Student: The target is MutT from Bacillaceae, listed as a DNA mismatch repair protein, and the binder is a 92-residue minibinder.

Target sequence: MSNWKGAAAICINENNELLMVAQEKPNHPELWSVPSGGLEGGETFEECCVREVLEETGYEVEILGQVHEYDTVTYGVDVHIKYFAVQLVGGEKKLQDPDNLIVDVAWKPVAKMDDLFMLFEEERKILLRYIEDGVLKVN

Starting binder: MEDAKEIIERFKEEMEEIFKKAAEEFLAKGGSVSDFFKLADKRFDGYYSFIVLLRKIEKNGGEFDREEFEELQEHLDEVEEEAEEIVEEAQQ

Computed backbone of the complex, before any changes:
Amino acid sequence: MSNWKGAAAICINENNELLMVAQEKPNHPELWSVPSGGLEGGETFEECCVREVLEETGYEVEILGQVHEYDTVTYGVDVHIKYFAVQLVGGEKKLQDPDNLIVDVAWKPVAKMDDLFMLFEEERKILLRYIEDGVLKVN
Amino acid sequence: MEDAKEIIERFKEEMEEIFKKAAEEFLAKGGSVSDFFKLADKRFDGYYSFIVLLRKIEKNGGEFDREEFEELQEHLDEVEEEAEEIVEEAQQ
């Protein structure tokens, strides 16, 4: 049985803002997450991470290192996901999600993470932990 | 009579059962995990509405009225219908 395998990117800019994407439904404000998606075509988790950032946001990034991974169940499916710290190296904001799920791309102040409506609440804990560790040391 | 917290937990469990059943059926029909995940992300509008309402209730101390209860049930019913549609698309 195949698990869904995915990669997610944590990109913090010089203004202490996190790169995030949003899904929107007609009767509610956006739900936010970091750029992420599933492995395709035999790619590595790192290759997936870079590709998903480009596809969902238009930005080009390079991998700094893996900061977290876990197994969970999403939509009734076993999921294995890795989180990478990444560095912005190029590109420009471009809303071009091939699956038409992403309605916004924005840099969100890390200081206001508690106020965001998150698509996945477990992701909030991961992001806050990384932000806290990133101030003191890189893991 | 169940208290509000027990009722909310039952709604969450029913939602998880719908997802699990749909995923199992989709895979049993030869669909891929990747395809199921993409369809679920795109098609579960009821789930989106459900989690939004659920978080509003939890933010308000877990209290809800009859209208909110009925809305939770309506969203759960919508997800069940959406799941059936996704399962029908297996191998397309």

How does it sit?

Tutor: Every structure and outcome here is computed, not measured. The binder leans mainly on helix 2. Its F36, F37, A40 and F44, with F19 from helix 1, surround the target's loop residue Y75. Further along, binder Y48 lies against target E24, K25, H28 and L31, and binder R55 forms a salt bridge with target E121.

Student: What does F19L/K56M do? F19 touches target Y75, while K56 has no steady partner.

Tutor: Predicted affinity is higher, and both edits carry forward. L19 still meets Y75, and M56 reaches target F117. That added nonpolar contact may help, though the edits are not separated.

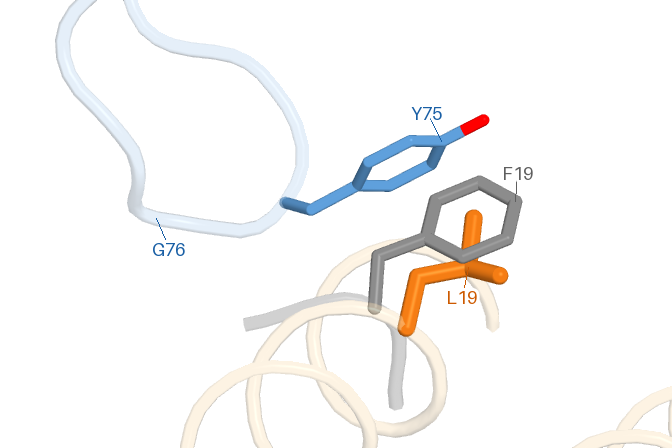
F19L beside target Y75 and G76, with the old side chain gray, the new one orange and target residues blue. Only one of the repeated predictions is pictured each time, with dashes for its possible hydrogen bonds; the text follows the consensus of the predictions, so the two can differ.

Student: And K20R/K42Y? K20 rests on target Y75 and G76, and K42 pairs with target D99.

Tutor: Predicted binding is far weaker, with no reliable placement of the binder. Tyrosine cannot keep that salt bridge, but the bulkier arginine could also be responsible.

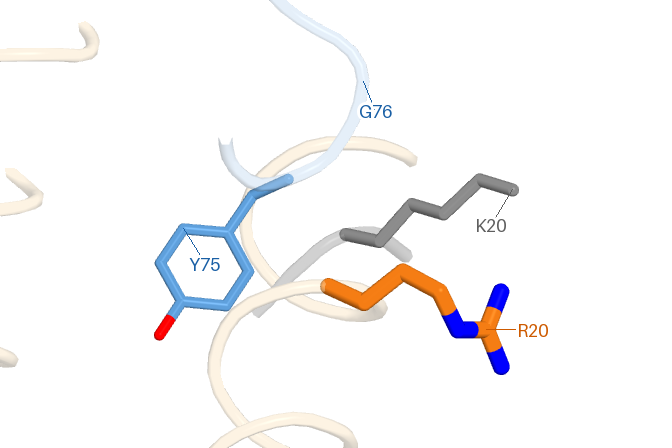
K20R near target Y75 and G76.

Student: Next is L19W/A23Y/F37I/A40F. All four original residues touch target Y75, and F37 also meets W4, T74, V77 and V79.

Tutor: This is predicted to impair binding severely, and no dependable complex emerges. Three enlarged side chains probably crowd the space Y75 occupies.

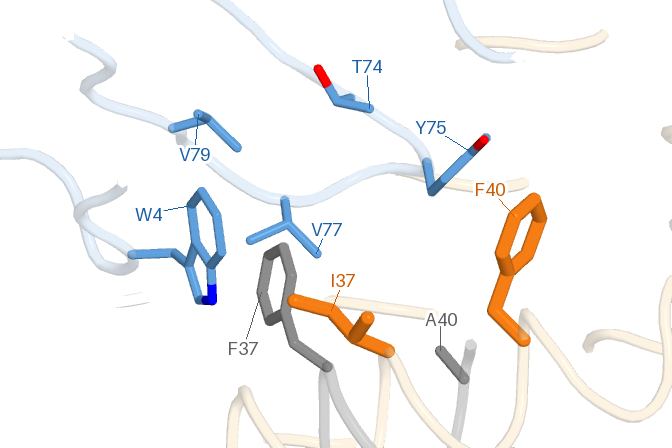
F37I and A40F with target W4, T74, Y75, V77 and V79.

Student: What about L19M/A23H/F36D/F37Q, again at positions touching target Y75?

Tutor: Predicted affinity is much lower, and the binding mode is uncertain. Replacing two phenylalanines with charged and polar groups plausibly spoils a hydrophobic patch.

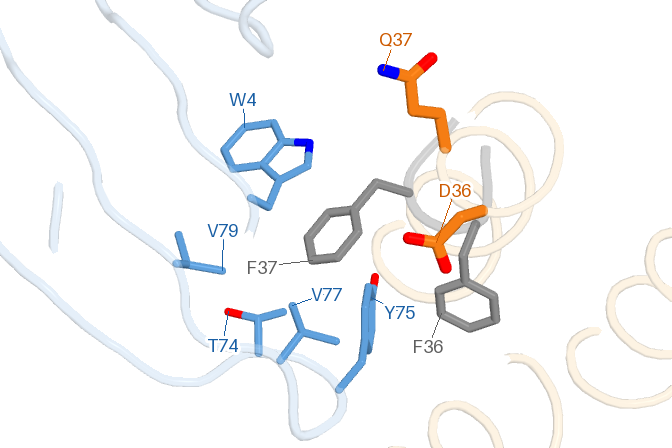
F37Q and F36D laid onto the earlier pose, with target W4, T74, Y75, V77 and V79.

Student: Then F37N/K59Q? F37 covers that same patch, and K59 has no lasting target contact.

Tutor: The pair gives far weaker predicted binding and no trustworthy pose. Short, polar asparagine is the likelier cause, since it would cover nonpolar surface poorly.

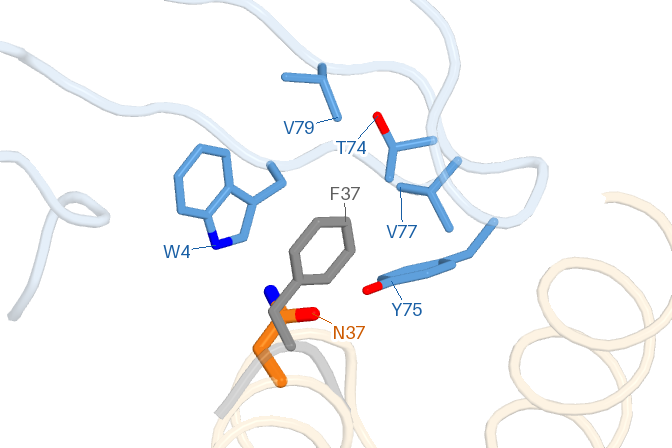
F37N laid onto the earlier pose, with target W4, T74, Y75, V77 and V79.

Student: How does N60R fare? N60 makes no steady contact with the target.

Tutor: It is predicted to improve binding and joins the best design so far. R60 finds no partner either. Binder F36 regains target V77 and binder D41 regains its hydrogen bond to target Y75, but the contacts don't reveal why.

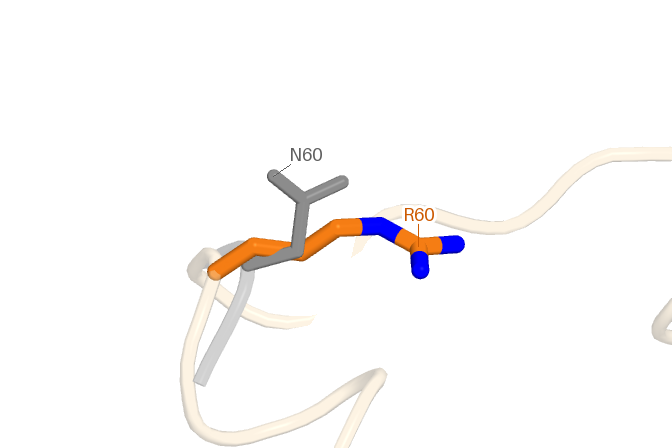
N60R with the old binder laid onto the new pose and no target residue close enough to draw.

Student: What happens with D45V, where D45 touches target P26?

Tutor: Predicted affinity is lower, so the edit is dropped. V45 has no steady contact, and binder D41 and Y48 pack less against target Y75. Valine may be too short to reach the target loop, and its branching suits helices poorly.

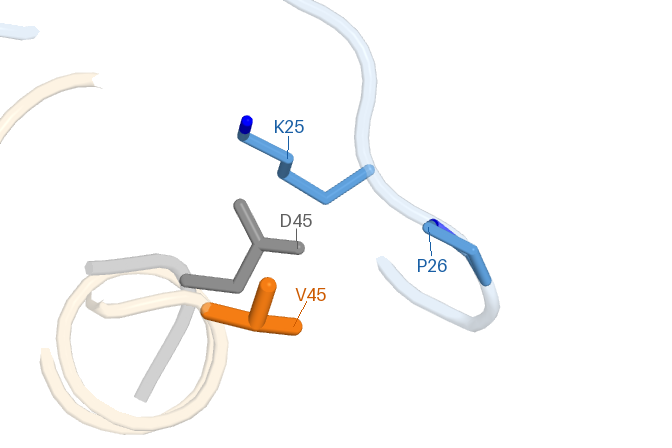
D45V near target K25 and P26.

Student: And A23L/E24D? A23 just grazes target Y75 and V77, while binder E24 has no regular partner.

Tutor: Predicted binding is much weaker. L23 does settle against both residues, but binder F36 and F37 lose V77, and binder A40 loses Y75. Leucine may displace its neighbors, so one added contact can cost others.

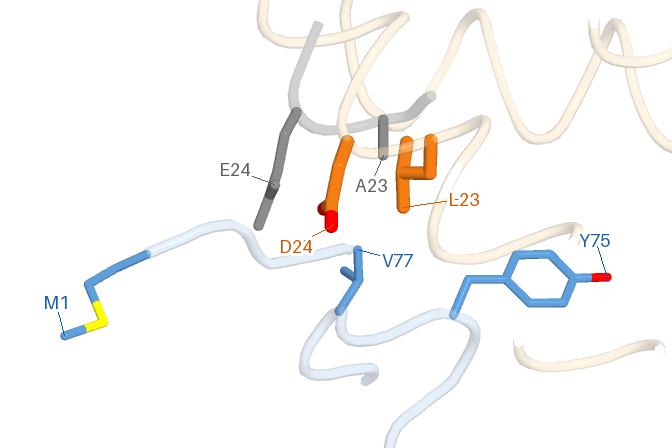
A23L and E24D with target M1, Y75 and V77.

Student: What of E16F/E24L/S34W/D45W? The first two lack steady contacts, S34 brushes target W4, and D45 touches target P26.

Tutor: The set is predicted to impair binding greatly, leaving the pose unresolved. The tryptophans may not fit, though any of the four could contribute.

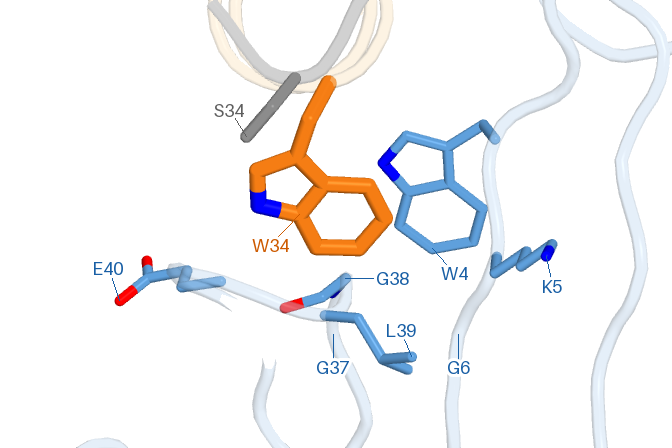
S34W laid onto the earlier pose, near target W4, K5, G6 and G37 through E40.

Student: Now L19Q/F37M/S49A/V52A. L19 touches target Y75, F37 covers the W4 patch, S49 hydrogen-bonds to target H28, and V52 rests against H28.

Tutor: Predicted binding is stronger, and all four are kept. Q19 stays on Y75, and M37 retains most of phenylalanine's partners. A49 meets H28, while A52 touches target P29 and L31. Flexible methionine seems an adequate hydrophobic cover, and the alanines may let the helix sit closer, but no edit earns the credit alone.

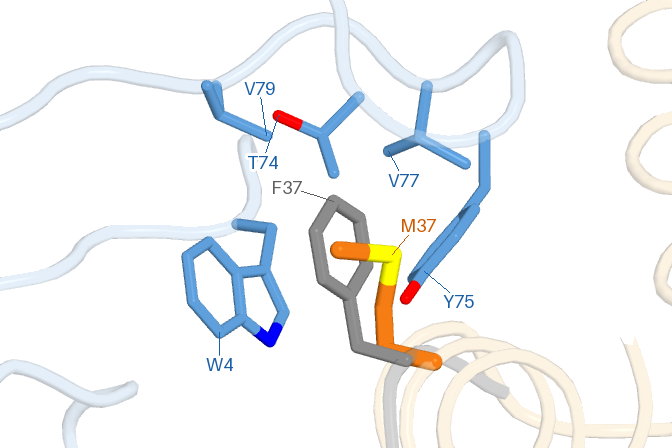
F37M with target W4, T74, Y75, V77 and V79.

Student: How about K12F/Q19E/Y48F/H75R? K12 pairs with target E121, Q19 touches target Y75, and binder H75 grazes target H28. Y48 lies along the target's Q23 to L31 stretch, hydrogen-bonding to its backbone.

Tutor: Predicted affinity is far lower, without a credible pose. Losing both a salt bridge and tyrosine's hydroxyl could explain it.

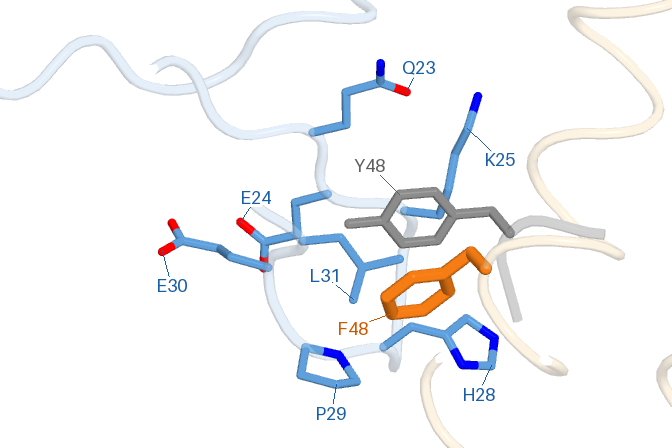
Y48F laid onto the earlier pose, with target Q23 through K25 and H28 through L31.

Student: And F44K/Y48L? F44 sits against target Y75, and Y48 holds that same stretch.

Tutor: Here predicted binding is far weaker, and the binder has no clear position. Two central rings disappear and a charge arrives beside Y75, which likely undermines the interface's core.

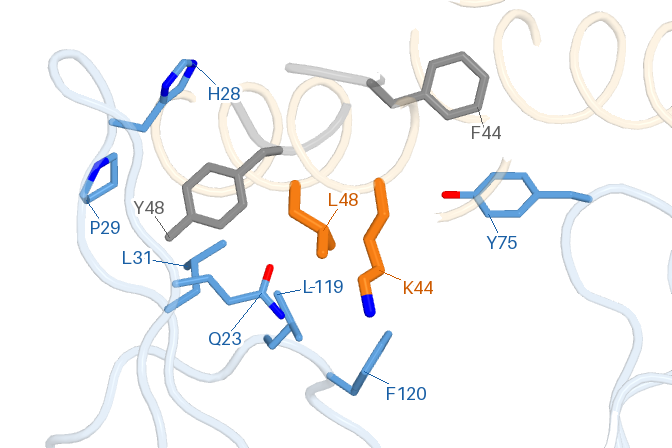
Y48L and F44K with target Q23, H28, P29, L31, Y75, L119 and F120.

Student: What does Q19E/F44V/A49Q give? Q19 and F44 touch target Y75, and A49 touches target H28.

Tutor: Much lower predicted affinity, with no convincing arrangement. Valine may leave a gap, glutamine may crowd H28, or glutamate's charge may be unwelcome beside Y75.

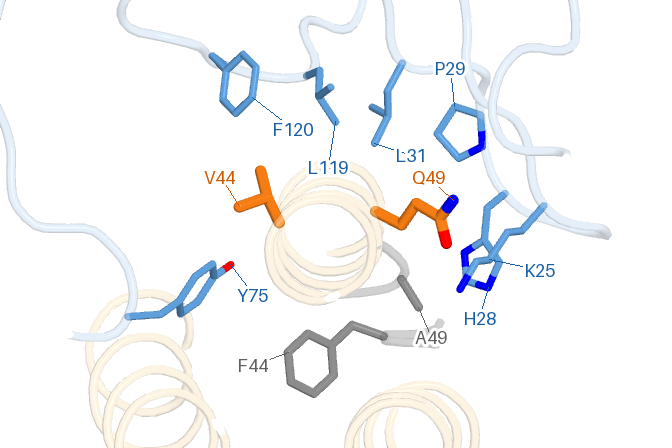
A49Q and F44V with target K25, H28, P29, L31, Y75, L119 and F120.

Student: Next comes D41R/D45L/L53K. D41 hydrogen-bonds to target Y75 and touches L101, D45 now pairs with target K25, and L53 has no steady contact.

Tutor: These are predicted to improve binding and carry forward. The pose shifts. R41 forms a salt bridge with target E56 and hydrogen bonds to Q23 and the backbone of S36. L45 lies against target Q23, E24 and K25, while K53 stays unengaged. The reach of arginine, and of leucine compared with valine, probably matters, though their contributions are entangled.

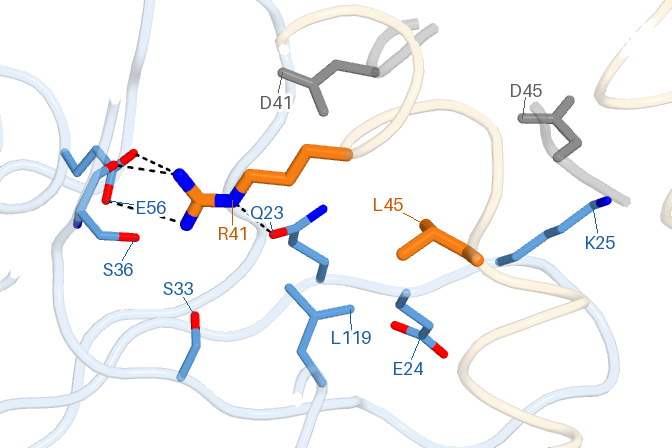
D41R and D45L with target Q23, E24, K25, S33, S36, E56 and L119.

Student: And F36Y/E82M? F36 touches target Y75, and E82, in helix 3, pairs with target K25.

Tutor: Predicted binding is weaker. Y36 adds a hydrogen bond to Y75's backbone and touches target V77, but the salt bridge goes, and binder K20 and A23 lose Y75. Those losses may outweigh the gains.

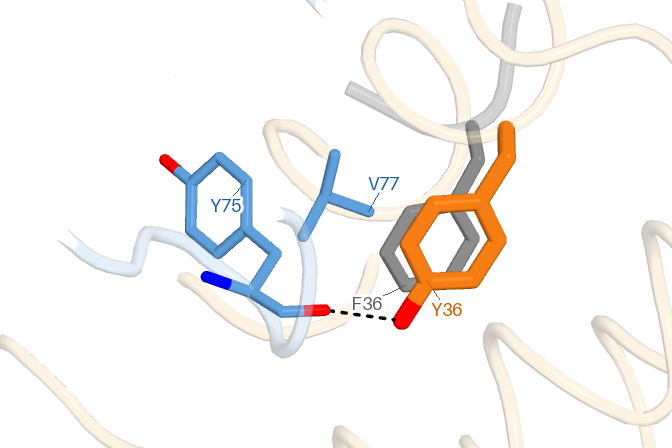
F36Y beside target Y75 and V77.

Student: What about I18T? I18 has no steady target contact.

Tutor: Predicted affinity is about the same, so the best design so far stands. T18 makes no steady contact either, which probably explains the indifference.

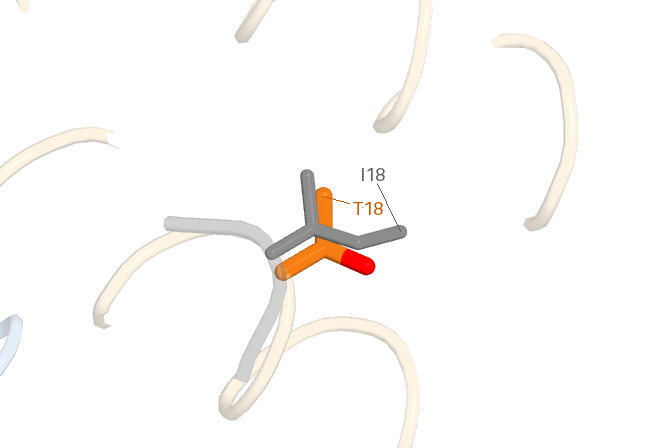
I18T, with no target residue close enough to draw.

Student: Which design is best overall?

Tutor: The one from round 14, carrying F19Q/F37M/D41R/D45L/S49A/V52A/L53K/K56M/N60R. Its predicted binding is far stronger than the start's, and its interface is confidently modelled.

Final binder: MEDAKEIIERFKEEMEEIQKKAAEEFLAKGGSVSDFMKLARKRFLGYYAFIAKLRMIEKRGGEFDREEFEELQEHLDEVEEEAEEIVEEAQQ

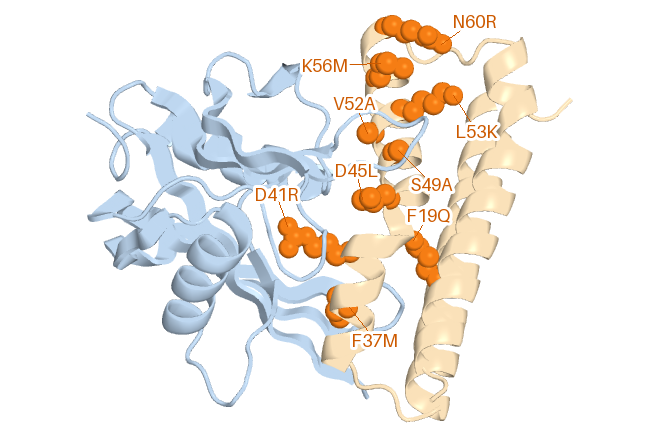
The final complex, with the target pale blue, the binder pale orange and side chains changed from the start as orange spheres.

Student: So what does this target want?

Tutor: The predictions favor a snug, largely nonpolar cradle for target Y75: phenylalanines at binder 36 and 44, methionine or phenylalanine at 37, which also covers target W4, and small alanines at 23 and 40.

They favor tyrosine at binder 48, which ends up hydrogen-bonded to target Y75 and against L119 and F120. Around it, the best design has arginine at 41 reaching target E56, leucine at 45 along Q23 to K25, alanine at 49 beside H28, and methionine at 56 on F117. Complementary charges line the edges: binder R55 and K59 face target D114, D115 and E121, while binder E78 and E82 face target K25.

They disfavor added bulk or acidic groups in the cradle, polar residues at 37, valine at 45, and giving up the rings at 44 and 48 or established salt bridges without a replacement contact. Most of these lessons come from combined edits, so they are firmer for regions than for single residues.